# Mutating a helical minibinder against a putative acetyltransferase

Target, a putative acetyltransferase from Pseudescherichia vulneris (possibly a single domain of the protein): MELHSERLILRKVKRSDLNDLFRIYGDPATNRFNPAGPHPDIIHSRTVLDGWLEHWQTQGFGNWAVSRADRPDEIVGFGGIRIVQYDTLTINNLGYRLAVAAWGQGYATEFASTALHYGFDALKLDEVSAMVRKNHTASQKVLSKCGLEFVREVHDVKDAPPSLLYTLKRSRYRSKDR

Starting binder, 74 residues: MLAELDDPDLSPYEREFIRVLLDNYDEVRAAGGDLGTFFRNLDWMVERGYRRSPAMRAAVEKVRRLLERLERRR

The predicted pose of the binder on its target:
């Protein structure tokens, strides 16, 4: 199954995506704002990918491999909606990471909008949330452009500054429909 | 199993690392994936991903040489 936007193709992650996942998530250049840092090696990336595959299997939704429609064989990023628990908080978490070469072209917003549309219309999720670092203003702008609103701070990483919780409810998404 | 994994100079971590790369190669081939991209990703690991880890770079280069020999057979 594939999702399409104007310029992007989203398909379910596959086991064969491992090297592309490590290339993007293991690149120090793309991890400046990630408190966990880049993936330290491909073995870590395998563990992450196995978790993404398991999420698809158990939940019926999850992370996508993202490519440009005019270059469908070239993965430029990963992301999607996954169930995540932070302490006592359980959310449908929207997350994504794009290769540096894909930055600055509106692809993050285009991806996020496509994933939200799928989450609300196909999956009938009641609410989608995202956690973003205070100093990551570009990600905050993407979330705001997609209609997510700041709710509160969350202490999701021990000994790190809190993250910002953004949320969009399906009722508000549908009232904004175009 | 692959004889290259029997190298006594490999740490357990290096051996698992090599196994992961070889398994991914098999997955890409089984999926009909682009081997050109696979080898370019190995180049990225040597040049960028493991730039400051000579042992890991050597392990990637070992895998690359092995797989290049296998593909040349074709």
């Amino acid at each position: 199954m594939e999702l399409h936007s104007e310029r992007l193709i989203l398909r379910k992650v596959k086991r064969s995506d491992l090297n592309d996942l490590f290339r993007i998530y293991g690149d120090p250049a793309t991890n400046r704002f990630n408190p966990a840092g880049p993936h330290p090696d491909i073995i870590h990336s395998r563990t992450v990918l196995d978790g993404w595959l398991e999420h698809w299997q158990t939940q019926g939704f999850g992370n996508w491999a993202v490519s440009r429609a005019d270059r469908p064989d070239e993965i430029v990023g990963f992301g999607g909606i996954r169930i995540v628990q932070y302490d006592t908080l359980t959310i449908n978490n929207l997350g994504y990471r794009l290769a540096v070469a894909a930055w600055g072209q509106g692809y993050a917003t285009e991806f996020a909008s496509t994933a939200l549309h799928y989450g609300f219309d196909a999956l009938k999720l009641d609410e989608v949330s995202a956690m973003v670092r205070k100093n990551h203003t570009a990600s905050q702008k993407v979330l705001s452009k997609c209609g997510l609103e700041f709710v509160r701070e969350v202490h999701d990483v021990k000994d790190a500054p809190p993250s910002l919780l953004y949320t969009l409810k399906r009722s508000r998404y549908r009232s904004k429909d175009r | 199993m692959l004889a290259e994994l029997d190298d006594p100079d490999l740490s357990p971590y290096e051996r698992e690392f090599i196994r992961v790369l070889l398994d991914n190669y098999d997955e890409v081939r089984a999926a009909g994936g682009d081997l050109g991209t696979f080898f370019r990703n190995l180049d990225w690991m040597v040049e960028r991903g493991y730039r400051r880890s000579p042992a890991m770079r050597a392990a990637v280069e070992k895998v690359r040489r092995l797989l290049e020999r296998l593909e040349r057979r074709r």

The site spans two helical stretches of the target and their neighbouring loops. One stretch runs from Arg15 to Asp27 and is largely polar, apart from Leu18 and Phe22. The other includes Asp41, Ile42, Ile43 and Arg46. All structures and binding outcomes here are predictions, and none has been checked by experiment.

The binder's first helix lays Tyr13, Glu16, Phe17, Val20 and Leu21 across the region around target Ile42, then continues with Asn24, Glu27 and Val28 beside target Arg15 to Asn19. Its second helix presents Phe38, Asn41, Trp44, Met45, Arg48 and Tyr50, mostly to the target surface between Asn19 and Asp27. Each variant is built on, and compared with, the baseline: the best design up to that point.

## N24Y+E27Q

With N24Y+E27Q, predicted affinity decreases. In the baseline, binder Asn24 rests against target Leu18 and hydrogen-bonds to Asn19, while binder Glu27 lies along target Arg15 and Ser16. The variant cannot be placed reliably, so its contacts are unknown. Tyrosine adds considerable bulk and glutamine removes a negative charge near an arginine; either could be responsible. Neither mutation is kept.

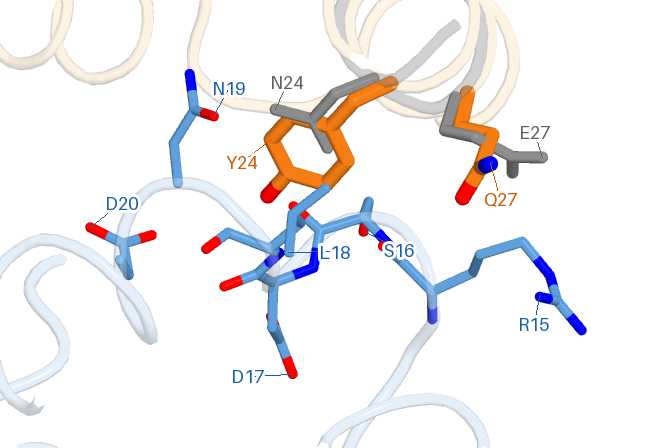
N24Y+E27Q laid onto the baseline pose near target Arg15 to Asp20, with old side chains in gray, new ones in orange and target residues in blue. Throughout, dashed lines are the polar contacts of just the one model drawn; the text counts only contacts that most of the models share.

## E27Y

The modelled interaction gets weaker with E27Y, and the mutation is dropped. Binder Glu27, on the first helix, offers a carboxylate to the polar surface of target Arg15 and Ser16. The tyrosine variant has no dependable binding mode, but a large neutral ring is plausibly a poorer partner for an arginine than the acid it replaces.

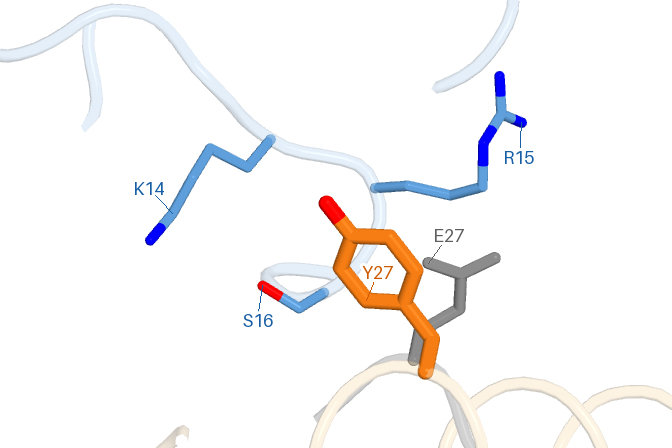
E27Y overlaid on the baseline pose, beside target Lys14, Arg15 and Ser16.

## V20I

V20I leaves predicted affinity about the same. Binder Val20 sits against target Ile42 and Arg46, and isoleucine keeps its branched, nonpolar character while adding a carbon. The variant's pose is uncertain, so this is only tentative evidence that the extra volume is tolerated. Valine stays.

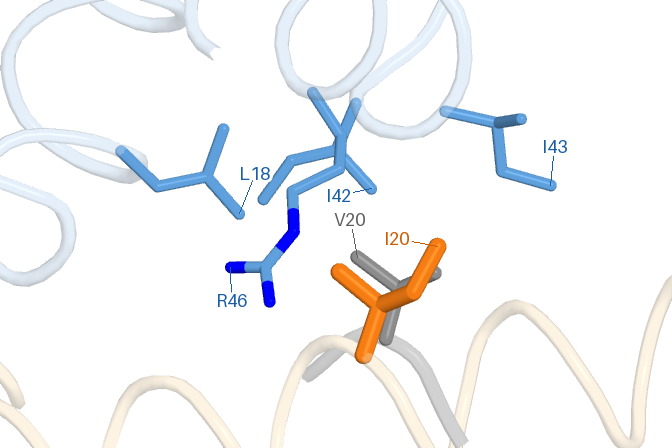
V20I with target Leu18, Ile42, Ile43 and Arg46.

## N24F

N24F makes the modelled interface deteriorate. Phenylalanine might seem a natural neighbour for target Leu18, but it cannot reproduce the hydrogen bond from binder Asn24 to target Asn19, and the prediction no longer settles on a trustworthy pose. Together with the tyrosine variant, this suggests that an aromatic ring fits poorly here, whether through bulk or lost polar bonding. The baseline is unchanged.

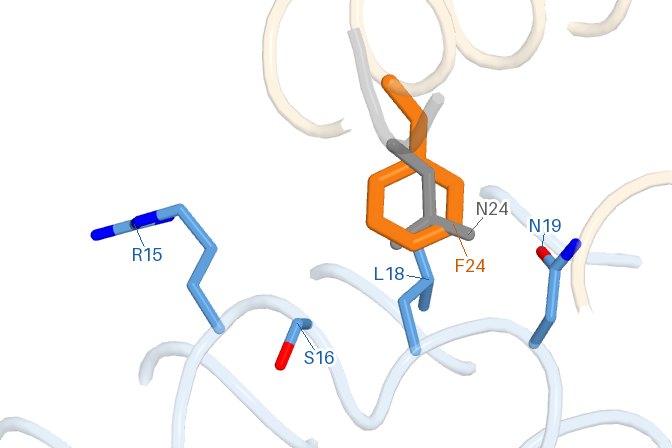
N24F near target Arg15, Ser16, Leu18 and Asn19.

## E27R

Reversing the charge with E27R decreases predicted affinity. The new contacts cannot be read with confidence, but in the baseline arrangement the arginine would face target Arg15, where repulsion is likely. Every replacement tried at binder position 27 removes the negative charge and accompanies a setback, which points to a preference for an acid. Glu27 is retained.

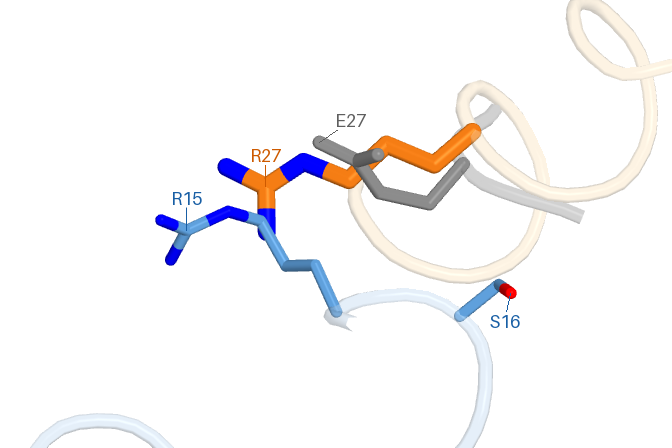
E27R superimposed on the baseline pose, next to target Arg15 and Ser16.

## L42M

The modelled interaction holds steady with L42M. Binder Leu42, on the second helix, only grazes target Asn19, and methionine does the same. Elsewhere, binder Asn41 gains packing against target Asp20, while binder Asp34 comes close to the like-charged target Asp73. A conservative exchange at so marginal a contact appears to matter little, and it is not adopted.

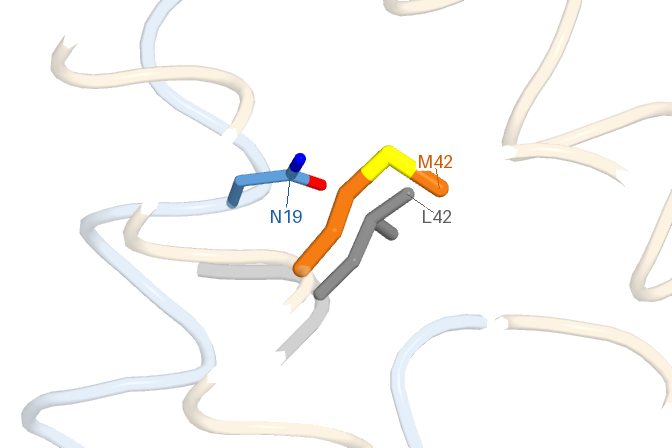
L42M and target Asn19.

## N41D

Predicted affinity decreases when N41D is introduced. Binder Asn41, in the middle of the second helix, lies against target Asn19 and hydrogen-bonds to both Asp20 and Arg23. Its amide can donate and accept, which suits an acid and a base side by side. Aspartate has nearly the same shape but lacks the donor and would bring negative charge toward target Asp20. That is a likely explanation, although the variant's placement is unreliable. Asparagine remains.

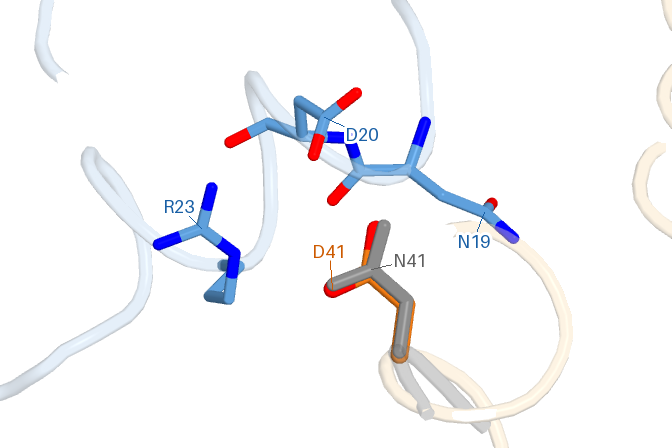
N41D laid onto the baseline pose, with target Asn19, Asp20 and Arg23.

## M45F

M45F produces no clear change in the modelled interface. Binder Met45 touches target Asn19 and Phe22; phenylalanine preserves those contacts and also reaches Ile42. The position evidently accommodates either hydrophobic side chain, but the wider contact brings no predicted advantage, so the baseline keeps methionine.

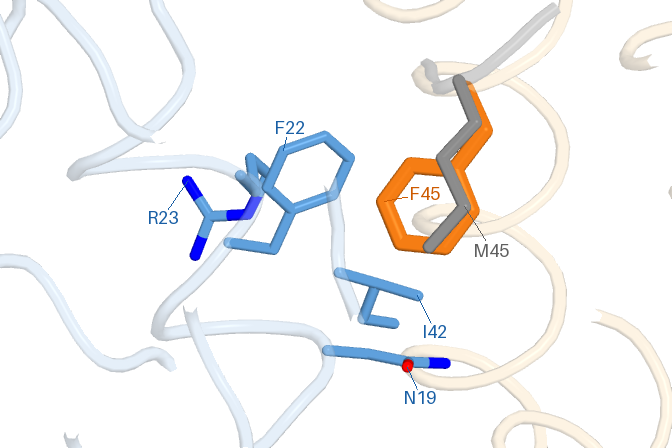
M45F among target Asn19, Phe22, Arg23 and Ile42.

## W44Y

With W44Y, the modelled interaction gets weaker. The indole of binder Trp44 spreads over target Phe22, Arg23, Gly26 and Asp27, a patch where the glycine leaves room for a broad, flat group. No convincing pose emerges for tyrosine. Its smaller ring probably covers this surface less well, and the mutation is discarded.

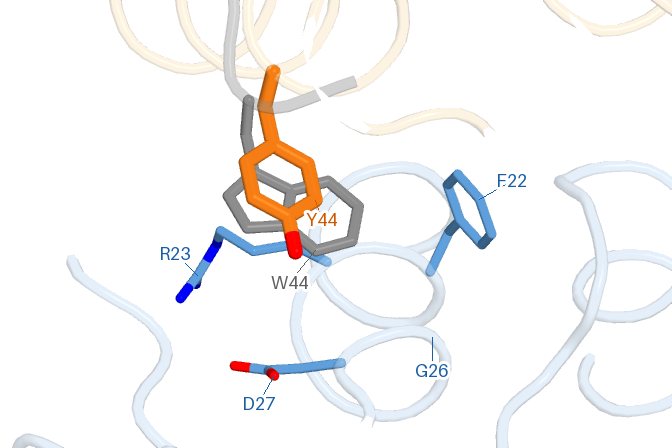
W44Y beside target Phe22, Arg23, Gly26 and Asp27.

## N41W

The modelled interface deteriorates under N41W, which is also set aside. Tryptophan puts a bulky ring system where binder Asn41 fits against target Asn19 and bonds to Asp20 and Arg23, and the resulting complex is poorly defined. Since the similarly sized aspartate also loses ground, size is unlikely to be the whole story: the position seems to need the amide's hydrogen-bonding pattern.

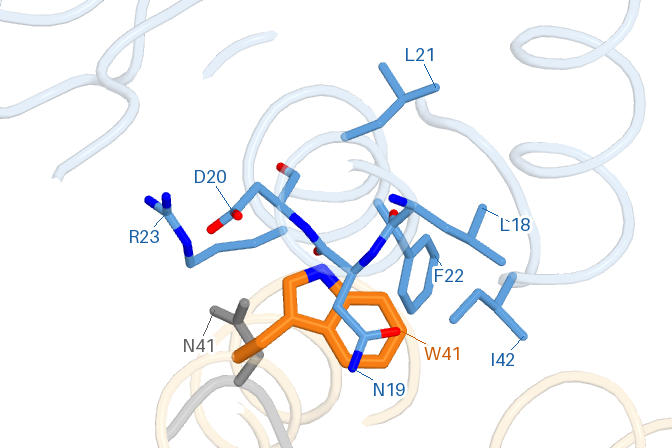
N41W overlaid on the baseline pose, with target Leu18 to Arg23 and Ile42.

## A59Y

A59Y increases predicted affinity by a large margin and becomes the new baseline. Position 59 lies on the binder's third helix, and neither alanine nor tyrosine makes a lasting contact with the target. The only contact change is that binder Phe38 leaves target Asn19, which does not account for the gain. Tyrosine may help the binder's own helices pack together, but that is conjecture.

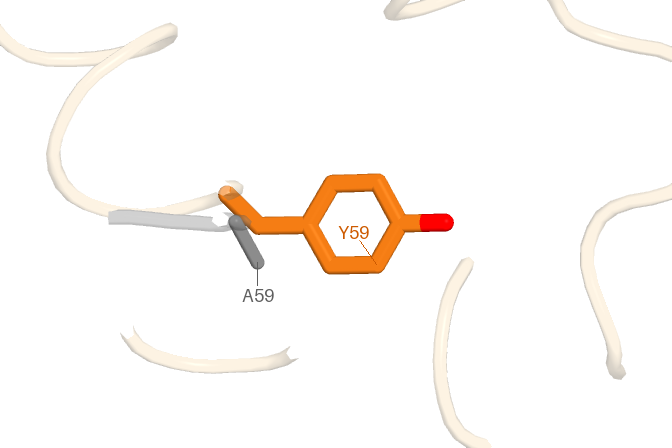
A59Y, with no target residue near enough to be shown.

## Y13E+N41E

For Y13E+N41E, predicted affinity decreases sharply. In the baseline, binder Tyr13 hydrogen-bonds to target Asp41 and leans on Ile43, while binder Asn41 bonds to target Asp20 and Arg23. The variant's binding mode is unresolved. Each mutation would replace a neutral hydrogen-bond donor with a negative charge beside a target aspartate, and Y13E also removes an aromatic surface. The result agrees with N41D, but the two contributions cannot be separated. Neither goes forward.

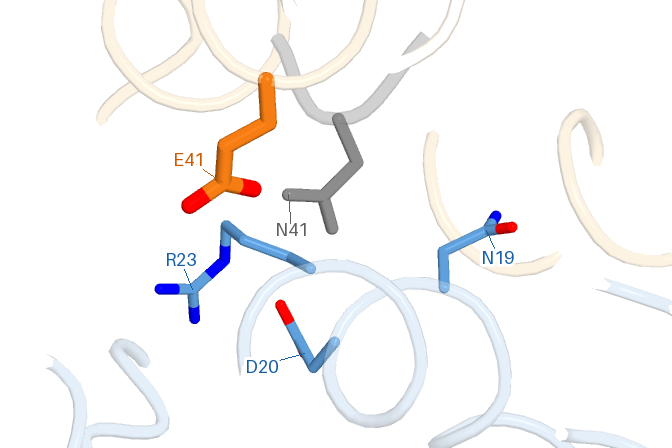
The N41E mutation of this pair, with target Asn19, Asp20 and Arg23.

## R19E

The modelled interaction gets much weaker with R19E. Binder Arg19, on the first helix, sits near target Arg46, so reversing its charge might be expected to turn repulsion into attraction. Instead, the variant cannot be positioned with any certainty, and the contacts do not explain the loss. One possibility is that the positive charge supports the binder's own helix, which carries acids nearby at Glu16 and Asp23. Arginine stays.

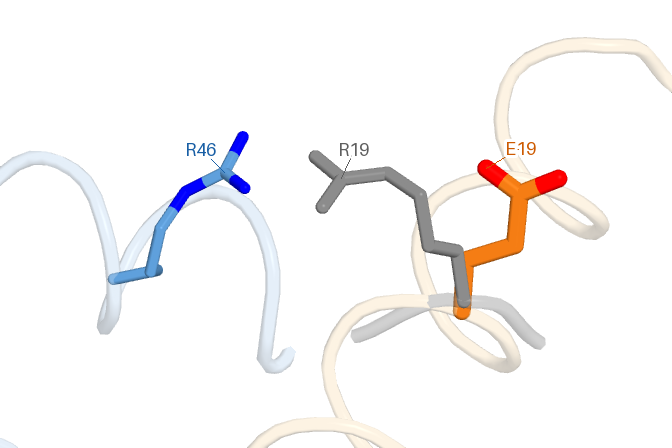
R19E superimposed on the baseline pose, near target Arg46.

## M56K

M56K improves the modelled interface greatly and joins A59Y in the baseline. Binder Met56, on the third helix, has no persistent target contact, whereas lysine hydrogen-bonds to the backbone of target Pro40. A long side chain ending in an amino group is well suited to reaching an exposed loop carbonyl, and this added anchor probably contributes to the gain. The interface also adjusts elsewhere: binder Phe38 returns to target Asn19, and binder Met45 loses a contact it had acquired with target Ile42.

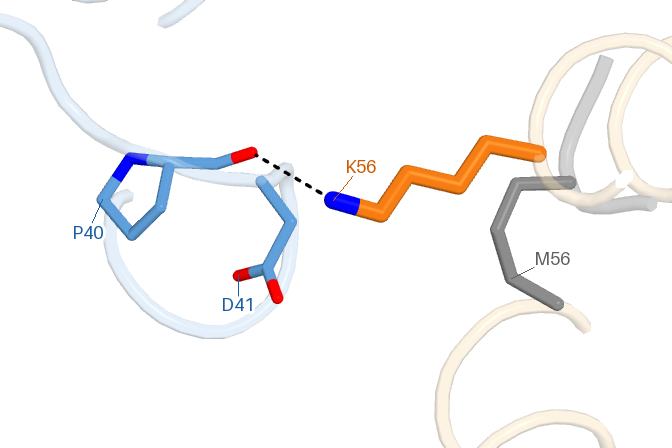
M56K next to target Pro40 and Asp41.

## R19K

Predicted affinity is essentially unchanged by R19K. In the current baseline, binder Arg19 makes no consistent contact with the target, and neither does lysine. Set against R19E, this suggests that keeping the positive charge matters more than which basic residue supplies it, perhaps for reasons internal to the binder. The mutation is not carried forward.

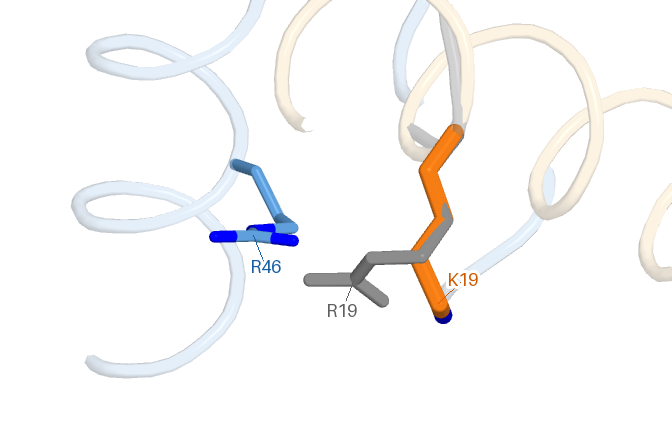
R19K and target Arg46.

## F38H

F38H causes the modelled interface to deteriorate severely. Binder Phe38, on the second helix, rests against target Asn19, while histidine holds no stable target contact. The smaller, more polar ring may be worse both at filling the interface and at supporting the binder's hydrophobic packing. Loss of the Asn19 contact alone is an incomplete explanation, because A59Y loses it too and still improves. Phenylalanine is kept.

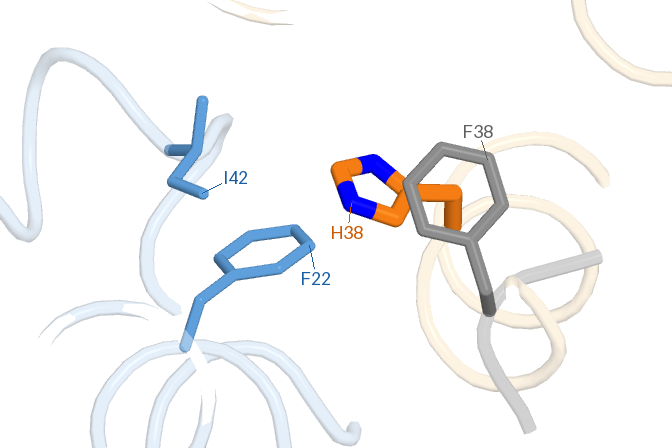
F38H with the baseline binder laid onto the variant's pose, showing target Phe22 and Ile42.

## V20W

Predicted affinity decreases steeply with V20W, and the baseline stands. Binder Val20 occupies the space against target Ile42 and Arg46, and the tryptophan variant yields no credible placement. Given that isoleucine is roughly neutral, the likely problem is size: a slightly larger aliphatic group may fit, while an indole would crowd the first helix away from the target.

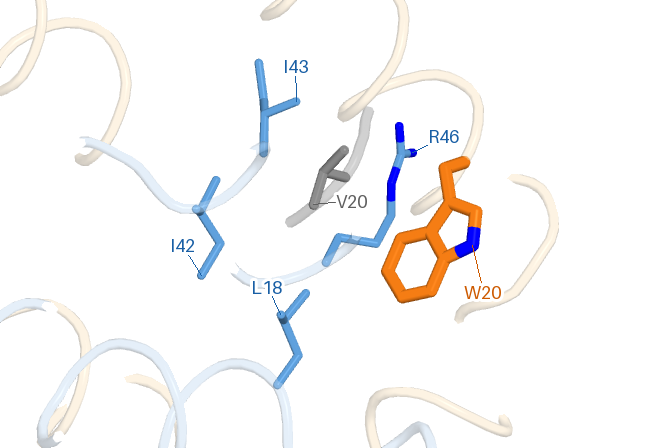
V20W laid onto the baseline pose, with target Leu18, Ile42, Ile43 and Arg46.

## N24T+A31D

The modelled interaction gets stronger with N24T+A31D, and both mutations enter the baseline. At binder position 24, threonine gives up the hydrogen bond to target Asn19 and only brushes Ser16, Leu18 and Asn19. Further along the first helix, Ala31 has just a glancing contact with target Ser16, whereas aspartate hydrogen-bonds to it and forms a salt bridge with target Lys14.

These new polar contacts make Asp31 the more plausible source of the gain, but neither mutation is tested alone. The result does show that the Asn24 hydrogen bond is dispensable in this setting, so bulk may better explain the setbacks with aromatic residues there.

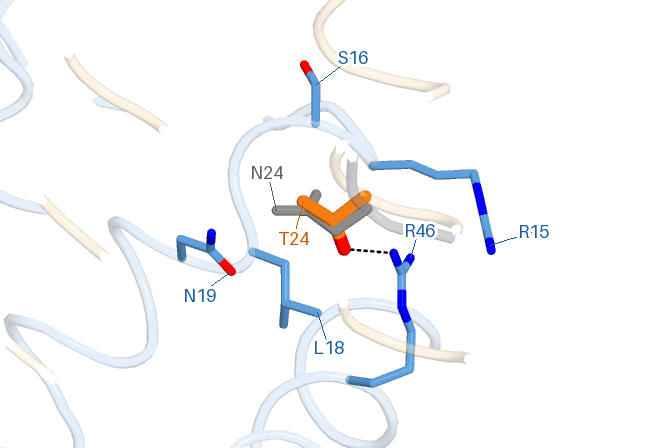
The N24T mutation of this pair, with target Arg15, Ser16, Leu18, Asn19 and Arg46.

## The resulting design

The best design carries N24T+A31D+M56K+A59Y: MLAELDDPDLSPYEREFIRVLLDTYDEVRADGGDLGTFFRNLDWMVERGYRRSPAKRAYVEKVRRLLERLERRR

Its predicted affinity is far higher than that of the starting binder, and its interface is modelled with confidence. Binder Glu27 now forms a salt bridge with target Arg15. The starting salt bridges from binder Glu16 to target Arg46 and from binder Arg48 to target Asp27 no longer appear. The Lys56 bond to target Pro40 is not among the final model's steady contacts either, so it remains a tentative explanation for the benefit of M56K.

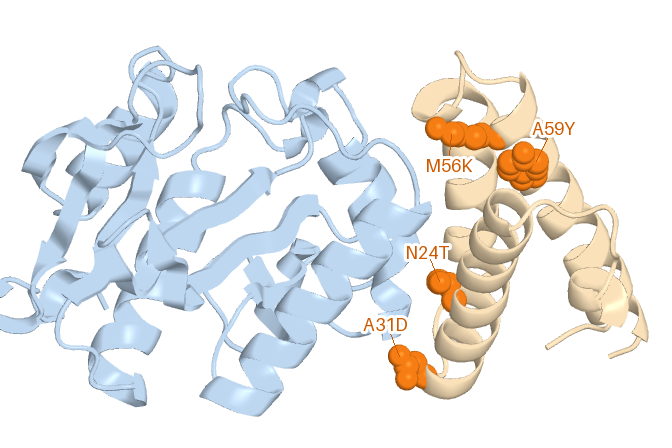
The whole final complex, with the target in pale blue, the binder in pale orange and the side chains that differ from the start as orange spheres.

## What this target wants from a binder

The predictions favor hydrophobic cover for target Ile42, supplied by binder Phe17, Val20 and Leu21, with a compact aliphatic residue at position 20. Around target Phe22, they favor the broad ring of Trp44 and a hydrophobic residue at 45, either methionine or phenylalanine. Binder Phe38 is preferred to histidine beside target Asn19. Binder Tyr13 and Tyr50 add hydrogen bonds to target Asp41 and the Ile42 backbone, though neither is varied alone.

On the polar side, the models favor a neutral amide at binder position 41, between target Asp20 and Arg23. They also favor acids facing the basic edge of target Lys14 and Arg15: Glu27 and, probably, Asp31, with a small residue at 24. On the third helix, Lys56 and Tyr59 give the largest predicted gains, even though neither holds a steady target contact in the final model.

The changes to avoid, according to these predictions, are tryptophan at binder position 20, aromatic rings at 24, loss of the acid at 27, an acid or a bulky ring at 41, and smaller rings at 38 or 44. Position 19 is best left basic, despite its proximity to target Arg46.